User: The target is a DUF7344 domain-containing protein.

Target sequence: MNSDTTNAEQGSGDGSLPPNEIFDLLLNRRRRHALYFLSRRVGAVSIEELADGIAHREGTKRPDDRERISTGLHHIHLPKLVEAKVVTYDPATERVERLPACERLDPYLELAETDDLVHSPCPK

Starting binder sequence: SLRIRALLFLIELMEKYPGMSLSELREWVKNGGDKEAYEYFKDPEKSKEALEIILEFIDKLKERQN

Modelled complex:
């Protein structure tokens, strides 16, 4: 069975992130801000802490924005990050933590973060 | 932001040329990348600036992978 499988990722990625997955994960600005927040924390954080951190980095103070961010994390961003095996999510505690594979994103996140922090008025 | 677009373009190049090491990609960018950059950015000044940014990104990525 071994050689027939051709070993393409045998079900769980070996901590490797091919460029197309890196591209997809970095395409969304809110997802980048989530990753920036996680890169500065040790250990797991709650979804509410993550949503607060994203709201702070995006500079929004509206009450609805935190809830919208949390909803997007639950339904869009965390599923993508978990599927790529760069974070883990514990539904019992609602906490998120970086996995070792997430370190593959760090060089790219460092390159992107400078621009995201300086904040261009037009995000194009 | 030109830097984000340059980063995304670099990642697309890495997908297009998956067998290239970062050193090989750097040489490709220096020697032939301006044609694809012009096609991607559609602006000679942005293309030139983006290529400089991409070379910087490649160098930083090499530092972290070594």
């Amino acid at each position: 069975m071994n050689s027939d499988t051709t070993n393409a990722e045998q079900g769980s990625g070996d901590g490797s992130l091919p460029p197309n997955e890196i591209f997809d994960l970095l395409l969304n600005r809110r997802r980048r801000h989530a990753l920036y927040f996680l890169s500065r924390r040790v250990g797991a954080v709650s979804i509410e802490e993550l949503a607060d951190g994203i709201a702070h980095r995006e500079g929004t103070k509206r009450p609805d924005d935190r809830e919208r961010i949390s909803t997007g994390l639950h339904h869009i961003h965390l599923p993508k990050l978990v599927e790529a095996k760069v974070v883990t999510y514990d539904p019992a505690t609602e906490r998120v933590e970086r996995l070792p594979a997430c370190e593959r994103l760090d060089p790219y996140l460092e390159l992107a973060e400078t621009d995201d922090l300086v904040h261009s008025p037009c995000p194009k | 932001s030109l830097r984000i677009r340059a980063l995304l373009f670099l990642i697309e190049l890495m997908e297009k040329y998956p067998g290239m090491s970062l050193s090989e990609l750097r040489e490709w960018v220096k020697n032939g990348g301006d044609k694809e950059a012009y096609e991607y950015f559609k602006d000679p000044e942005k293309s030139k600036e983006a290529l400089e940014i991409i070379l910087e990104f490649i160098d930083k990525l090499k530092e972290r992978q070594n």

All structures and changes in binding here are predictions, not measurements.

Would the binder mutations Arg3Tyr/Glu15Tyr/Leu61Glu be worth keeping?

Advisor: No, predicted binding declines. In the starting binder, Arg3 rests against target Asp115, Glu15 hydrogen-bonds to the backbone of target Asn20, and Leu61, in helix 4, lies on target Pro107, Tyr108 and Leu111. The variant cannot be placed reliably. A charge on that nonpolar patch may be costly, though the three mutations are not separated. The starting binder remains the parent sequence.

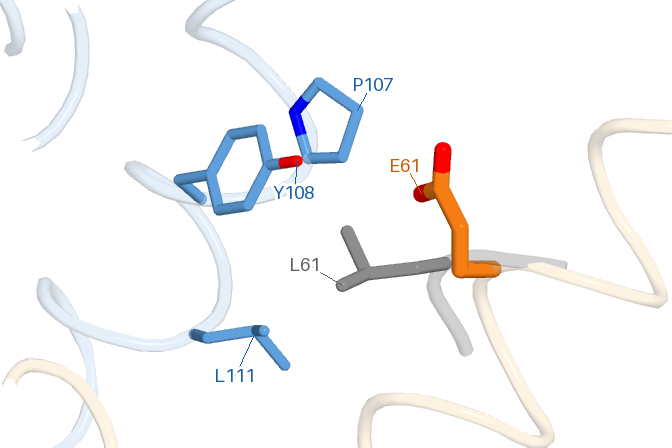
Leu61Glu overlaid on the earlier pose, with the old side chain gray, the new one orange, and target Pro107, Tyr108 and Leu111 blue. Throughout, dashed lines are the polar contacts of just the one model drawn; the text goes by what most predictions agree on, which may be fewer bonds.

User: What is the expected binding outcome of Met14Gln/Glu15Tyr?

Advisor: Probably improved binding, so both helix 1 mutations enter the parent sequence. Gln14 keeps methionine's contact with target Pro19 and hydrogen-bonds to target Tyr108, where methionine only packed. Tyr15 gives up the hydrogen bond to target Asn20 but lies against both that residue and Pro19. Either the new polar partnership or the broader packing could account for the gain.

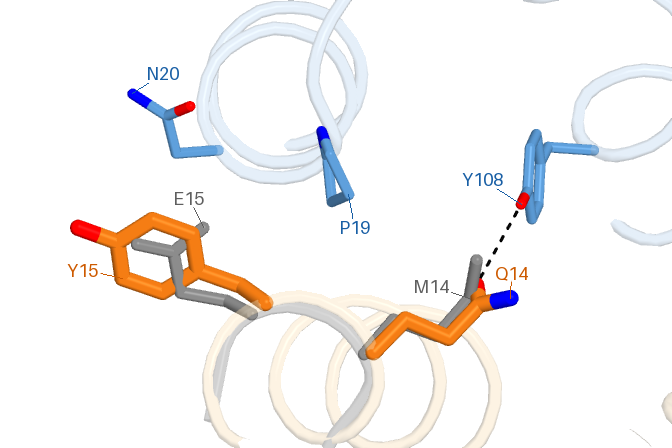
Met14Gln/Glu15Tyr beside target Pro19, Asn20 and Tyr108.

User: How does Ile11Asn/Tyr15Leu/Arg64Trp affect binding strength?

Advisor: Predicted strength falls sharply, and the parent sequence stays. Binder Ile11 sits among target Pro19, Ile22, Phe23 and Tyr108, while Tyr15 covers target Pro19 and Asn20, and Arg64 forms a salt bridge with target Glu110. No dependable pose emerges for the variant. Polar asparagine in a hydrophobic cluster is a plausible cause, but the other mutations may contribute.

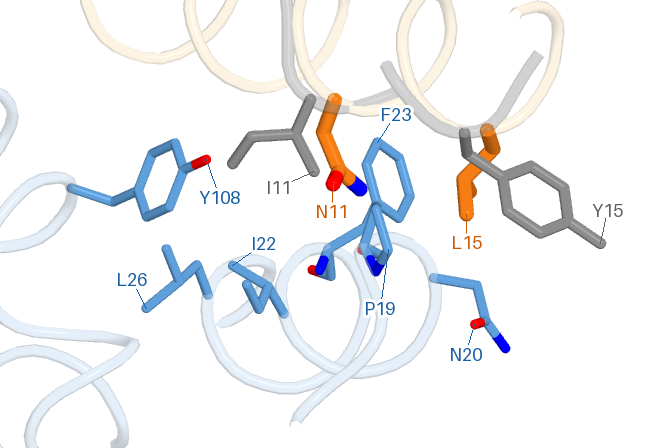
Ile11Asn/Tyr15Leu overlaid on the earlier pose, near target Pro19, Asn20, Ile22, Phe23 and Tyr108.

User: Does Arg3His/Ile11Leu/Phe57Tyr reduce binding?

Advisor: No, it is predicted to increase binding, and all three carry forward. Each keeps its predecessor's partners: His3 meets target Asp115, Tyr57 meets target Leu111, and Leu11 occupies the same hydrophobic cluster. Leucine branches farther from the backbone than isoleucine and generally suits helices better, but the unchanged contacts do not explain the gain.

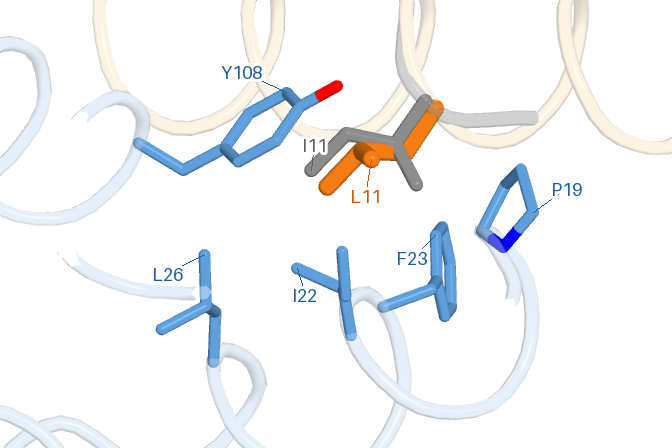
Ile11Leu among target Pro19, Ile22, Phe23, Leu26 and Tyr108.

User: Does the Leu8Ile/Tyr15Lys/Leu61Arg variant outperform the parent sequence?

Advisor: No, its modelled binding is far weaker, and it is dropped. In the parent sequence, Leu8 of helix 1 touches target Phe23, Leu26 and Leu27, Tyr15 touches target Asn20, and Leu61 covers the patch around target Tyr108. The variant's placement is uncertain. Two new positive charges may be hard to accommodate, and isoleucine's different shape could also matter.

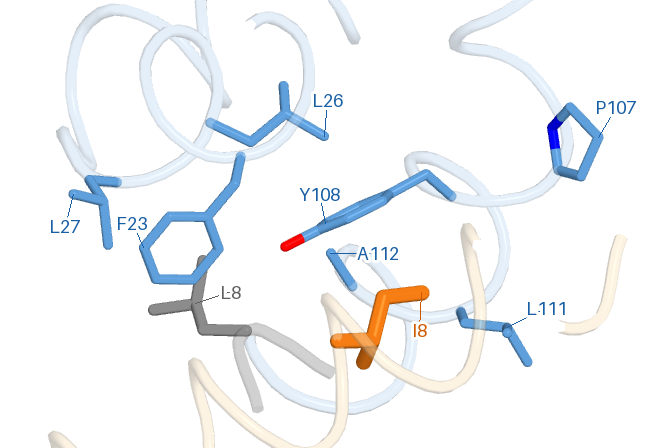
Leu8Ile with target residues including Phe23, Leu26 and Leu27.

User: If Leu2Phe/Gln65Glu were adopted, would it be worth keeping?

Advisor: Yes, computed binding improves, and the pair is kept. Neither position, in helices 1 and 4 respectively, touches the target consistently before or after. Elsewhere, binder Arg64 gains packing against target Glu110, and binder Leu7 loses contact with target Tyr108. These shifts offer no clear explanation.

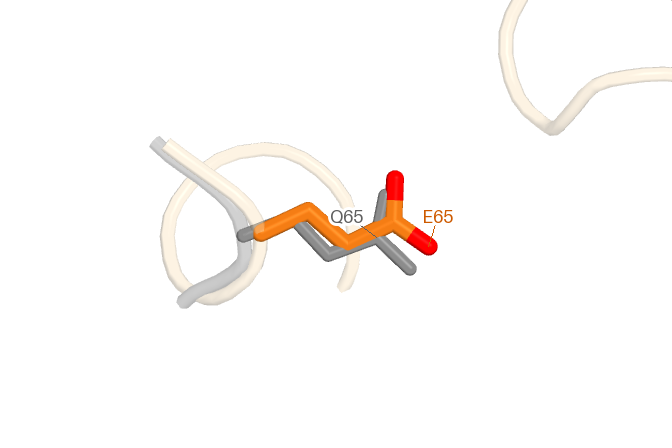
Gln65Glu, with the old binder overlaid on the new pose and no target residue near enough to draw.

User: What outcome is expected from Tyr15Met?

Advisor: Probably diminished binding, so tyrosine stays. Methionine reaches target Pro19, Asn20 and Phe23, whereas tyrosine touches only Asn20. Binder Leu7 also regains target Tyr108, while binder Arg64 loses its packing on target Glu110. The contacts leave the decline largely unexplained: touching more residues need not mean a better fit.

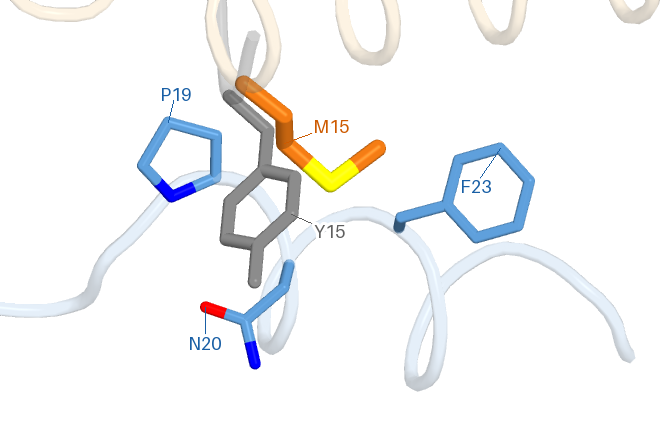
Tyr15Met beside target Pro19, Asn20 and Phe23.

User: Identify the impact of His3Arg/Arg64Met on binding strength.

Advisor: Predicted strength increases, and both join the parent sequence. Arg3 lies against target Asp115 as histidine did, and its positive charge may suit that acidic neighbor. Met64, in helix 4, keeps packing on target Pro107 and Glu110 but loses the salt bridge and the contact with target Asp106. That bridge seems dispensable here, although neither mutation can be credited alone.

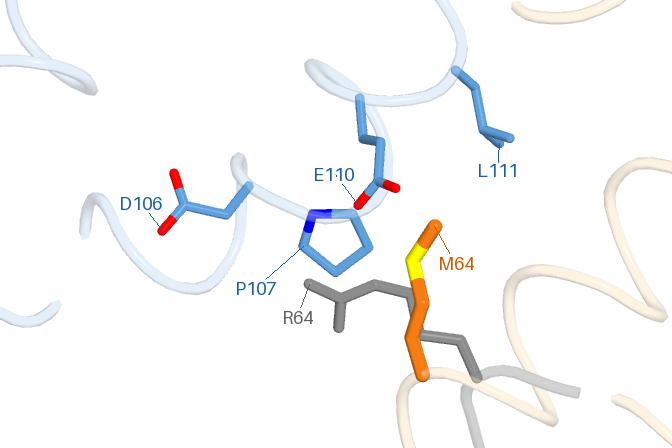
Arg64Met near target Asp106, Pro107, Glu110 and Leu111.

User: Does Leu8Tyr/Tyr15Ile/Glu65Phe reduce binding to the target?

Advisor: No, predicted binding holds about level. Tyr8 retains leucine's partners and adds hydrogen bonds to target Arg32 and the backbone of target Leu26. Ile15 adds target Pro19 and Phe23, and Phe65 newly reaches target Arg104, Pro107 and Tyr108. Binder Ile4 loses target Asp115. The extra contacts bring no clear benefit, so the parent sequence is unchanged.

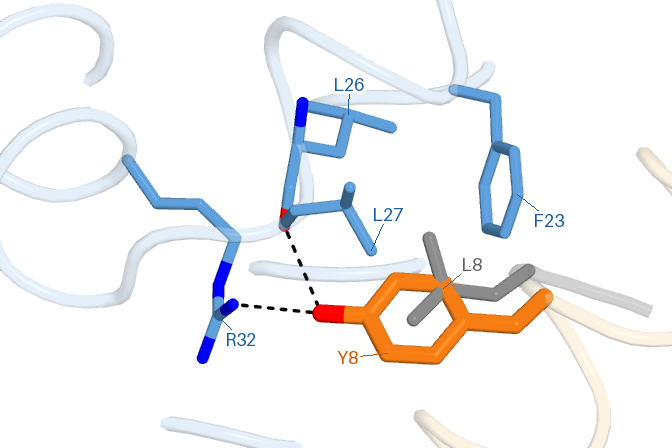
Leu8Tyr with target Phe23, Leu26, Leu27 and Arg32.

User: Does Tyr40Phe/Ile53Leu outperform the parent sequence at binding?

Advisor: No, they are predicted to perform alike, and the pair is not kept. Tyr40, in helix 3, only grazes target Phe23, and phenylalanine makes no lasting contact. Position 53, in helix 4, has no regular partner with either side chain. Binder Leu7 picks up target Tyr108, but conservative swaps at such peripheral sites plausibly matter little.

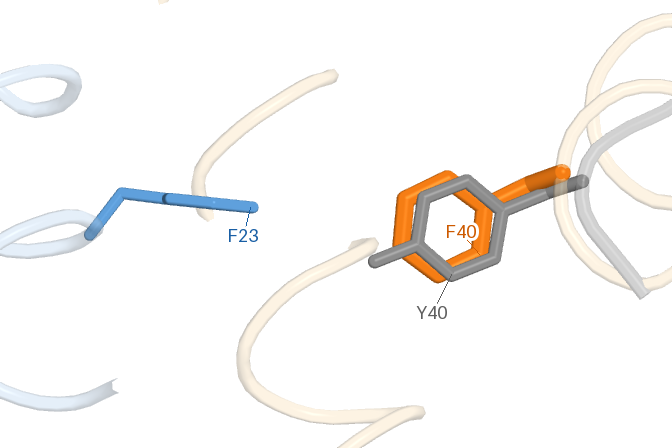
Tyr40Phe near target Phe23.

User: Would Met64Gln be worth adopting?

Advisor: No, modelled binding declines, so methionine remains. Glutamine still touches target Pro107 but replaces packing against target Glu110 with a hydrogen bond. In this setting, that bond may not repay the cost of drawing polar groups away from water.

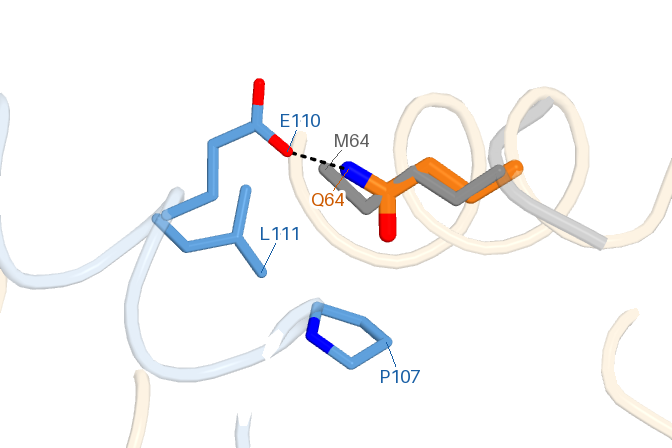
Met64Gln beside target Pro107, Glu110 and Leu111.

User: What is the expected outcome of Tyr15Met/Tyr57Val/Met64Gln?

Advisor: Probably improved binding, making this the parent sequence. Met15 adds target Pro19 and Phe23, Val57 touches target Tyr108 instead of Leu111, and Gln64 leaves target Glu110 to hydrogen-bond with the backbone of target Glu103. The backbones of binder Ser1 and Phe2 now bond to target Asp115, replacing Ser1's earlier bond, while binder Lys60 and Leu61 lose target Leu111.

Tyr15Met and Met64Gln each lower predicted binding when made singly. The smaller valine may let the binder settle differently and accommodate them, though no variant isolates it.

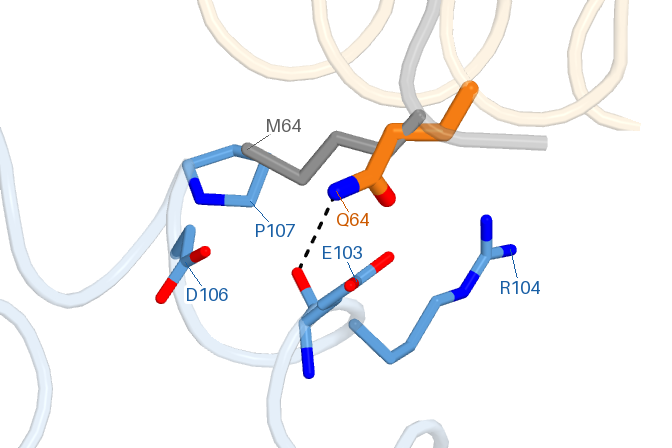
Met64Gln, with the old binder overlaid on the new pose, near target Glu103, Arg104, Asp106 and Pro107.

User: What does Phe2Leu/Leu7Gln/Leu8Met do to binding strength?

Advisor: Computed strength drops steeply, and the variant is discarded. In the parent sequence, Leu7 of helix 1 nestles against target Tyr108, Leu111 and Ala112, and Leu8 against target Phe23 and Leu27. Phe2 bonds through its backbone, which leucine could also do. The variant yields no trustworthy complex, so polar glutamine at a nonpolar site is only the likeliest suspect.

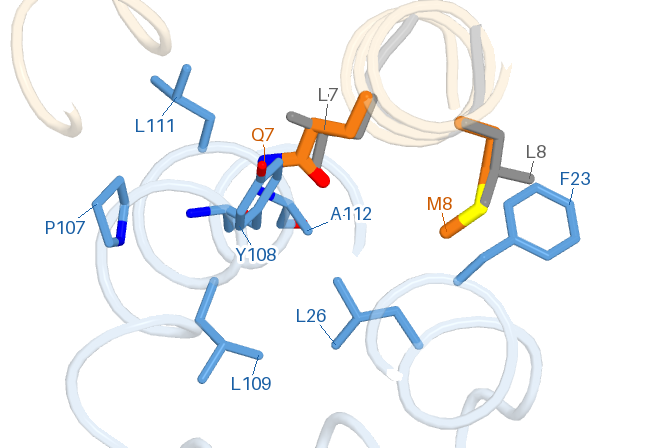
Leu7Gln/Leu8Met with target residues including Phe23, Tyr108, Leu111 and Ala112.

User: Does Leu7His/Leu61Arg reduce binding?

Advisor: Yes, it greatly reduces predicted binding, and both leucines stay. They approach target Tyr108 from different helices, with Leu7 also touching target Leu111 and Ala112, and Leu61 target Arg104 and Pro107. The variant has no convincing pose. Polar replacements probably disrupt this hydrophobic packing, and arginine could also be repelled by target Arg104.

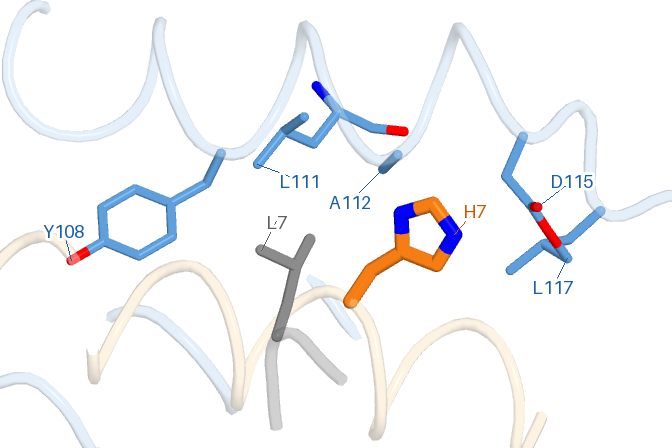
Leu7His with target Tyr108, Leu111, Ala112, Asp115 and Leu117.

User: Does Leu8Val outperform the parent sequence?

Advisor: No, their predicted binding is similar, so leucine is retained. The shorter valine keeps target Phe23 but not Leu27. Binder Arg3 exchanges its salt bridge to target Asp115 for a hydrogen bond to target Leu111's backbone. Binder Ala6 and Leu10 gain target Leu111 and Tyr108 respectively, while binder Leu7 and Glu12 lose target Ala112 and Phe23. These shifts may roughly cancel.

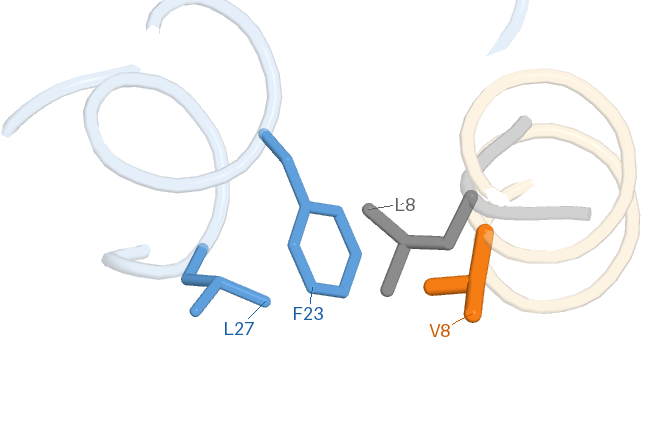
Leu8Val beside target Phe23 and Leu27.

User: If Leu10Phe were adopted, would it be worth keeping?

Advisor: Yes, predicted binding improves, and it enters the parent sequence. Leucine at this helix 1 position only brushes target Tyr108, whereas phenylalanine packs against it, suggesting that the larger ring spans a gap. Binder Glu56 gains target Leu111, and binder Val57 gains target Pro107. Binder Arg3 bonds to target Leu111's backbone but loses target Thr114 and the Asp115 salt bridge, and binder Ile4's backbone bond to that aspartate also goes.

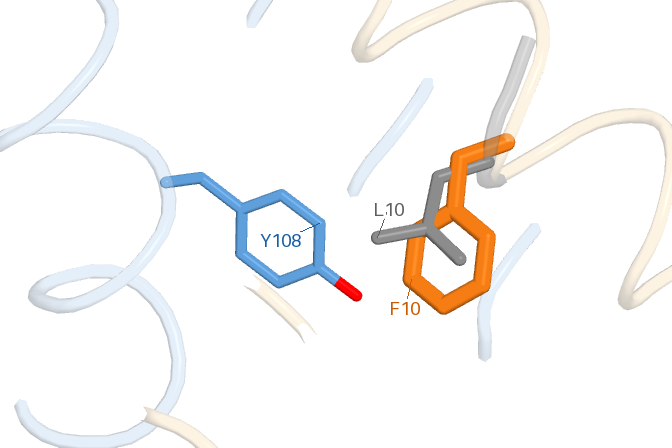
Leu10Phe next to target Tyr108.

User: What binding outcome is expected for Leu11Ala/Glu65Met?

Advisor: Probably diminished binding, so neither is kept. Ala11 touches only target Phe23, losing Pro19, Ile22 and Tyr108. Binder Glu65 by now forms a salt bridge with target Arg104, while methionine finds no stable partner. An underfilled hydrophobic site, the lost charge pair or both could be responsible.

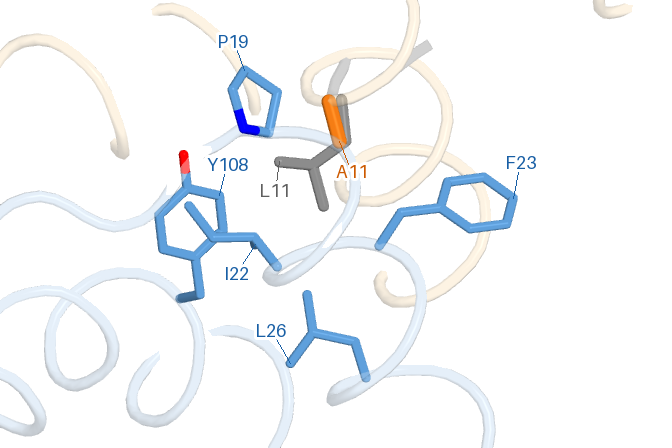
Leu11Ala among target Pro19, Ile22, Phe23, Leu26 and Tyr108.

User: Which design is best overall, and what does this target want from a binder?

Advisor: The best is the parent sequence that includes Leu10Phe, with a confidently modelled interface and far better predicted binding than the start.

Its sequence: SFRIRALLFFLELQMKYPGMSLSELREWVKNGGDKEAYEYFKDPEKSKEALEIILEVIDKLKEQEN

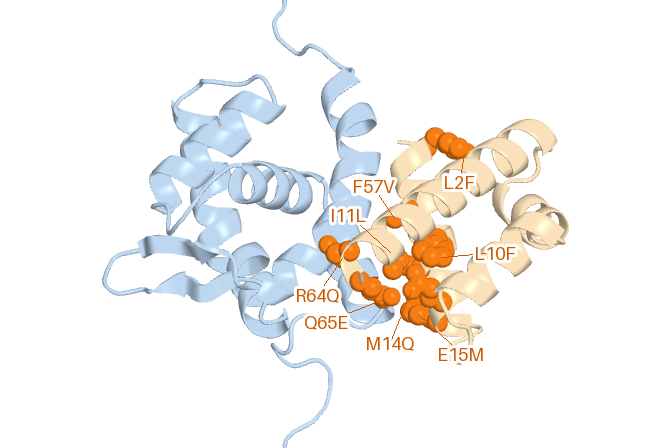
The final complex, with the target pale blue, the binder pale orange, and side chains that differ from the start as orange spheres.

The predictions favor a hydrophobic face formed by binder helices 1 and 4. Leu7, Leu11 and Leu61 gather around target Tyr108, with Leu11 also reaching target Pro19, Ile22 and Phe23. An aromatic ring at binder position 10 is the one gain traced to a single mutation. Position 8, facing target Phe23 and Leu27, appears more tolerant of size. Val57, Met15 and Gln64 are favored as a set.

Around that face, the favored design makes polar contacts: Gln14 with target Tyr108, the backbone of positions 2 and 3 with target Asp115, Gln64 with target Glu103's backbone, Lys60 with target Glu110, and Glu65 with target Arg104.

The predictions argue against polar or charged side chains at binder positions 7, 11 and 61, and against shrinking position 11, although that evidence comes from combined mutations. They favor keeping the nonpolar center filled, and do not reliably reward extra contacts at its edge.